Engineer: The target is demethyldecarbamoylnovobiocin O-methyltransferase from Actinomycetes: MHHRPTTALNLTELADWLLEHHGDTVDADRLPAIRSELEQLGARKSPGAVVELGCYQGAMALWMRAVLDATGQRDRHVHVYDSFQGLPERGSRDPELFAAGYLRAEPEQVLDLHARWGRTPPTIHPGWFTDTLPAQLPEKIAFAYLDGDYYDSIHTCLSVCVPRMTPGGTLIVDDYADLEANPQAWNGLPGVKAACEDYFDAPSPLEVISGAGDLAFGRYTAPVAGGGQ

The starting binder is a nanobody, numbered sequentially along its chain: QVQLVESGGGMVQPGGSLRLSCAASGFAFSDRSMSWVRRAPGKGPEWVSSIDSDEGGTLYADSVKGRFTISRDNAKNTLYLQMNSLKPEDTALYYCAKTRAKHPGRVKDWGQGTQVTVSS

Analyst: All structures and binding effects here are computed predictions, not laboratory measurements.

Engineer: Could D31Y in the binder's CDR1 weaken the interaction?

Analyst: Yes, it likely does. D31 rests against target H21 and hydrogen-bonds to it. Tyrosine may be too bulky to keep that arrangement, but the candidate has no reliable pose to inspect. The starting design remains our template.

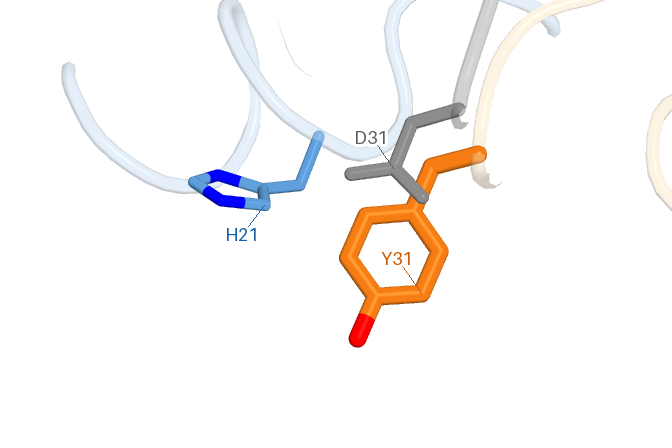
D31Y beside target H21, with the old side chain gray, the new one orange and the target blue. Each close-up shows one of several predicted models, with close polar atoms joined by dashes; some don't hold up in repeat predictions, and the text doesn't count them.

Engineer: Is L59I+K102Q worth pursuing for binding?

Analyst: No, it is predicted to bind far worse, with no dependable placement. In CDR2, L59 lies against target L97, F98 and Y102. In CDR3, K102 forms salt bridges with target D147, D149 and D175. Neutral glutamine cannot replace that charge, which is a plausible cause, though isoleucine's different branching could also hurt.

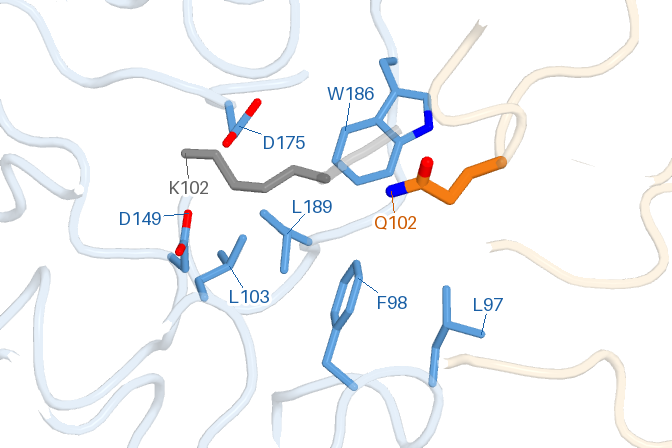
K102Q laid onto the earlier pose, near target L103, D149, D175 and W186.

Engineer: Tell me what D52L does to affinity.

Analyst: It raises predicted affinity greatly. The CDR2 aspartate only grazes target Y102, whereas leucine settles against both Y102 and L103. A nonpolar side chain probably suits that hydrophobic patch better than a carboxylate. The gain comes even though binder R32 loses its salt bridge to target D24. This becomes the template.

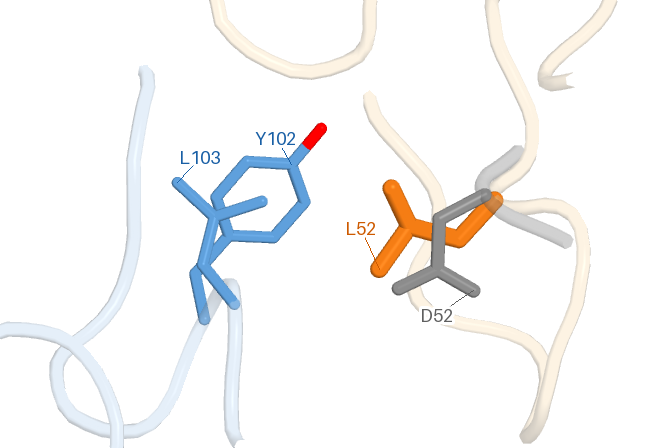
D52L with target Y102 and L103.

Engineer: Could A28K+A101R weaken the interaction?

Analyst: Yes, it is expected to weaken it severely. Binder A28 contacts target E20, while A101 in CDR3 touches target D24 and makes a backbone hydrogen bond to Y102. Long, charged replacements may crowd these close approaches, but the pose is too uncertain to tell, and neither edit can be singled out.

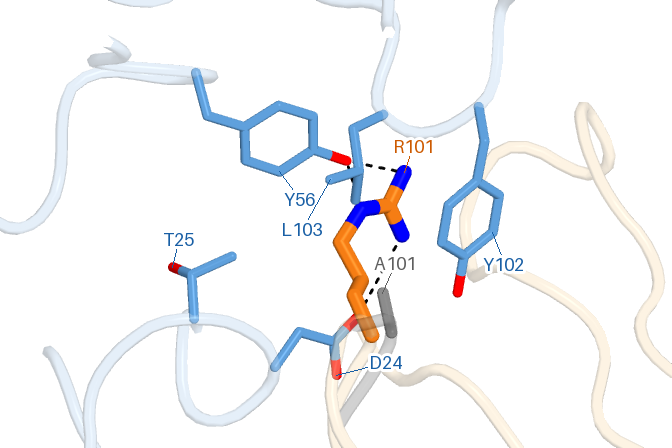
A101R among target D24, T25, Y56, Y102 and L103.

Engineer: Is the F27K candidate worth pursuing?

Analyst: No, its modelled binding is worse. F27 in CDR1 only brushes target E20, and lysine finds no lasting contact. Binder R32 regains its salt bridge to target D24, but binder A28 loses its backbone hydrogen bond to target E20. The phenylalanine may therefore help indirectly, by shaping the loop.

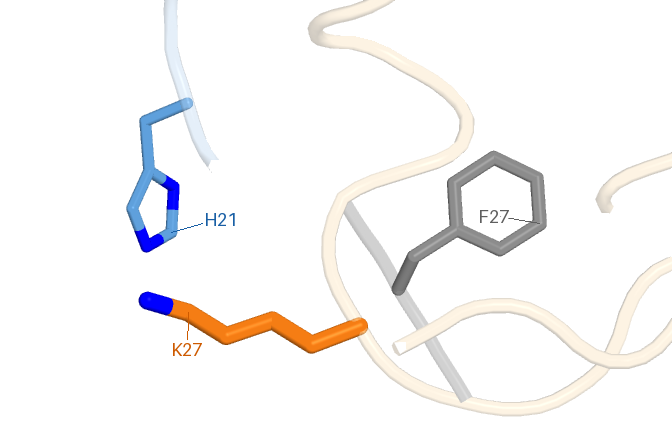
F27K near target H21, with the old binder laid onto the new pose.

Engineer: What does F27D+S33Y do to affinity?

Analyst: It lowers predicted affinity sharply and leaves no trustworthy pose. Binder S33 hydrogen-bonds to target D24 through both backbone and side chain, and tyrosine may not fit so close. Losing F27 again could add to the damage.

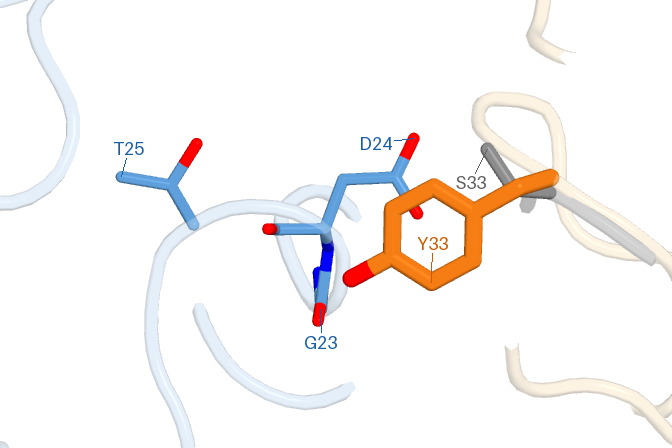
S33Y laid onto the earlier pose, beside target G23, D24 and T25.

Engineer: Could A28Y+L52I weaken binding?

Analyst: Yes, the prediction is weaker binding. Y28 keeps alanine's contacts with target E20 and adds H21, but I52 holds only target Y102, giving up L103. Binder L59 also slips off target L97, although binder S53 and R106 gain contacts with target D24 and W186, respectively. Poorer hydrophobic packing may outweigh the additions, but the edits aren't separated.

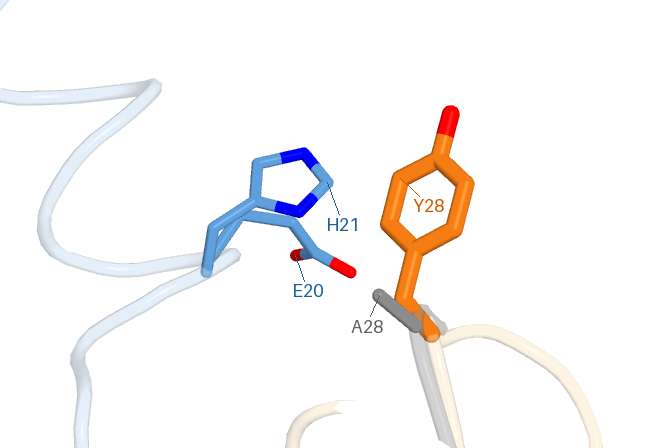
A28Y with target E20 and H21.

Engineer: Is K102N+H103Y worth pursuing?

Analyst: No, computed binding is far worse, and the binder has no convincing placement. In the template, K102 pairs with target D147 and D149, while binder H103 hydrogen-bonds to target D175 and leans on W186. Removing the positive charge from that acidic site again looks costly, though the larger ring at 103 may contribute.

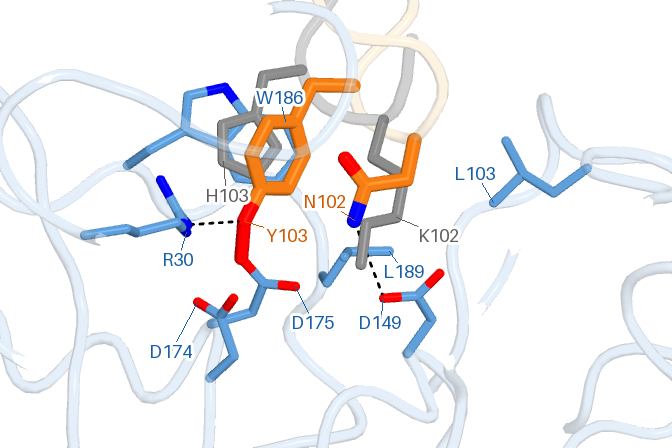
K102N+H103Y near target R30, D149, D175 and W186.

Engineer: Tell me what A101Y+K102Y does to affinity.

Analyst: It is expected to lower it greatly, and no clear pose emerges. Bulky rings replace both the alanine beside target D24 and the lysine that reaches target D147 and D149. Every candidate lacking K102 so far fares badly, which suggests that it matters, although each carries a second edit.

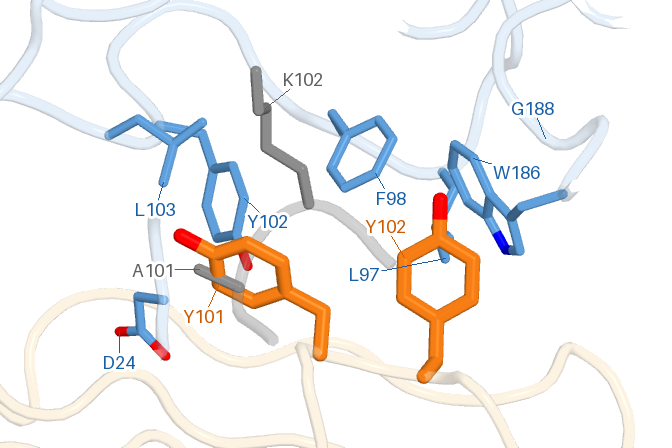
A101Y+K102Y laid onto the earlier pose, among target D24, F98, Y102, L103 and W186.

Engineer: Could G57D+R100S weaken the interaction?

Analyst: Unlikely; predicted binding stays similar. D57 in CDR2 touches target Y102, where glycine has no stable contact. In CDR3, serine keeps arginine's packing and hydrogen bond with target D24, loses the bond to T25's backbone, and removes a positive charge near target R30. Binder R106 then approaches R30 instead, while pairing with target D27. These changes may cancel out, and the template stays as it is.

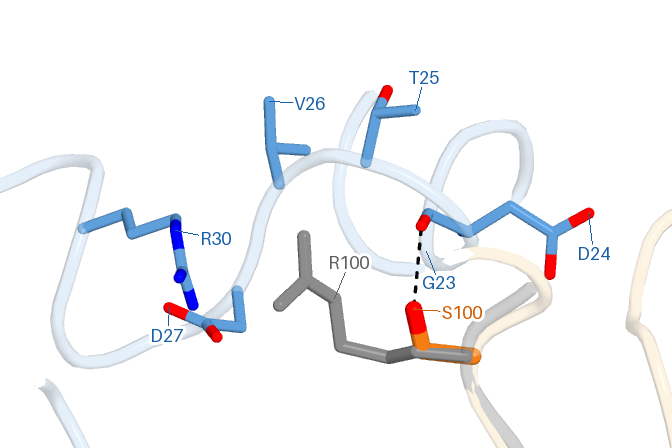
R100S with target D24, T25, D27 and R30.

Engineer: Is A28P+R32W worth pursuing?

Analyst: Yes, it is predicted to bind better. Proline gives up the backbone hydrogen bond to target E20 but sits against both E20 and H21. Where arginine touches only target G23, tryptophan covers G23 and D24 and hydrogen-bonds to E20's backbone. The rings probably fit this stretch more snugly, though neither earns the credit alone. Both edits join the template.

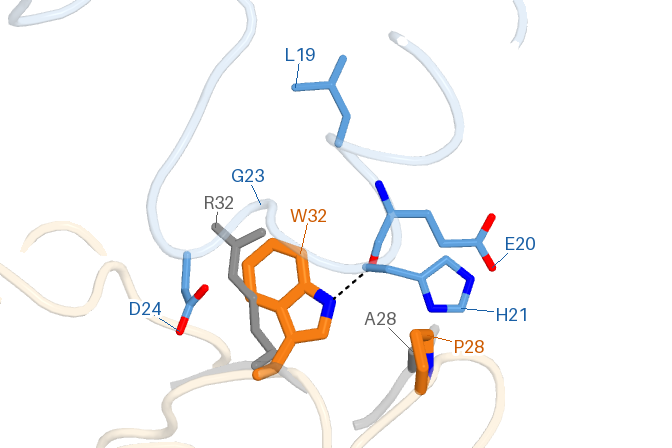
A28P+R32W along target L19, E20, H21, G23 and D24.

Engineer: What does A101R alone do to affinity?

Analyst: It lowers modelled affinity. Arginine keeps alanine's backbone hydrogen bonds to target D24 and Y102. It also packs against target D24, Y56 and L103, hydrogen-bonds to T25 and forms a salt bridge with D147. These contacts don't explain the loss. Burying a large, flexible, charged group may cost more than they repay, so A101 stays.

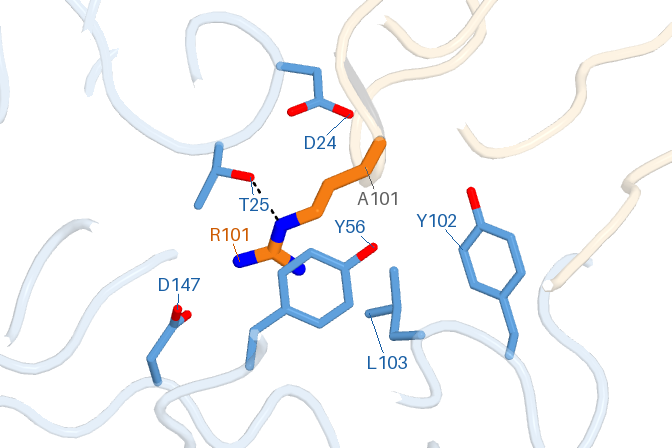
A101R with target D24, T25, Y56, L103 and D147.

Engineer: Could S33T+S53R weaken the interaction?

Analyst: Unlikely; it is expected to strengthen it. Threonine preserves serine's contacts with target D24. In CDR2, S53 has no steady partner, whereas arginine forms a salt bridge with target D24 and hydrogen-bonds to Q57 and the backbone of H21. That reach plausibly drives the gain, though threonine may help. Binder H103 loses its bond to target D175, and binder R106 leaves target W186. This candidate becomes the template.

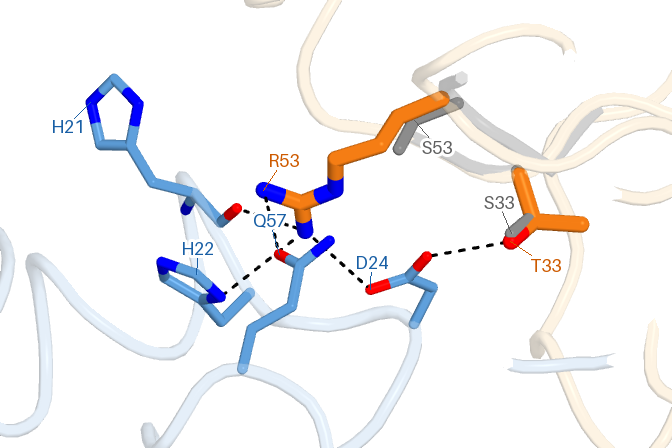
S33T+S53R with target H21, H22, D24 and Q57.

Engineer: Is P28E+T99H worth pursuing?

Analyst: No, its computed binding is worse. Glutamate loses proline's packing against target E20 and H21, merely skimming H21, and E20's like charge may repel it. Position 99 in CDR3 hardly reaches target D24 with either residue, though histidine could affect the loop indirectly. Neither edit is kept.

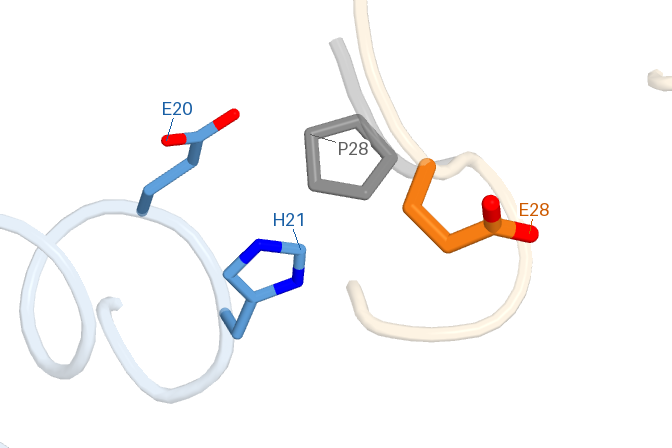
P28E beside target E20 and H21.

Engineer: Tell me what G105E does to affinity.

Analyst: It leaves predicted affinity about the same. The CDR3 glycine has no persistent contact, while glutamate touches target W186 and hydrogen-bonds to it. The cost of stripping water from the carboxylate may offset that gain. The template keeps G105.

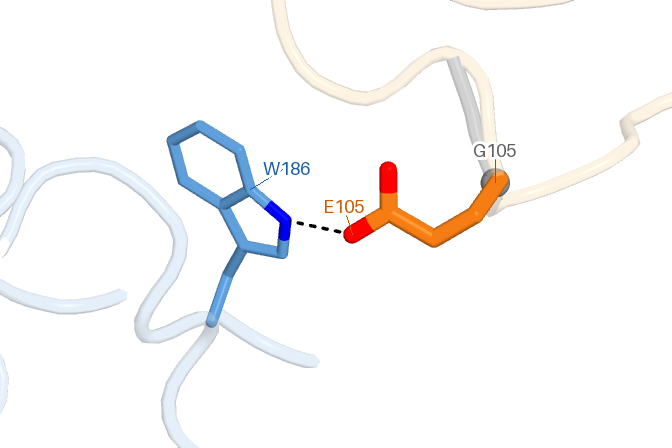
G105E beside target W186.

Engineer: Which design comes out best overall?

Analyst: The one carrying A28P+R32W+S33T+D52L+S53R, predicted to bind far better than the start, with a confidently modelled interface: QVQLVESGGGMVQPGGSLRLSCAASGFPFSDWTMSWVRRAPGKGPEWVSSILRDEGGTLYADSVKGRFTISRDNAKNTLYLQMNSLKPEDTALYYCAKTRAKHPGRVKDWGQGTQVTVSS

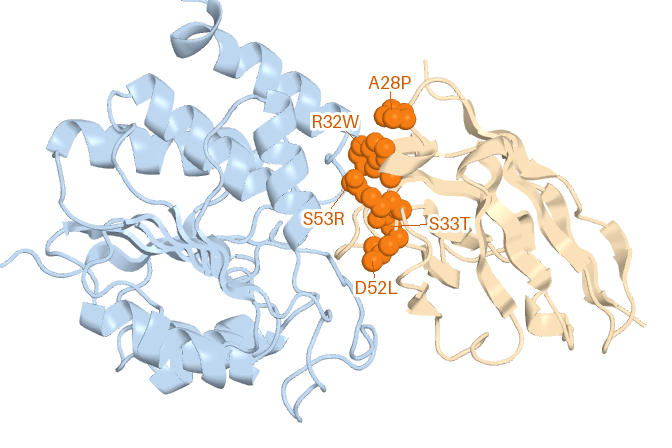
The whole final complex, with the target pale blue, the binder pale orange and side chains that differ from the start as orange spheres.

Engineer: What does this target want from a binder?

Analyst: Along target E20 to D24, the predictions favor close packing and hydrogen bonds from the binder: proline at 28, aspartate at 31, tryptophan at 32, a small hydroxyl side chain at 33 and arginine at 53. The target's hydrophobic patch of L97, F98, Y102 and L103 suits binder leucines at 52 and 59, supported by W47 and P104, with L52 the clearest individual gain. In CDR3, they favor a small alanine at 101 and a lysine at 102 that reaches target D147, D149 and D175.

They argue against tyrosine at binder position 31, arginine at 101 and a charged residue in place of F27. Paired edits also caution against losing K102 and against tyrosine at 33, isoleucine at 52 or glutamate at 28. Extra contacts alone do not ensure better predicted binding, so match each side chain's size and charge to its site.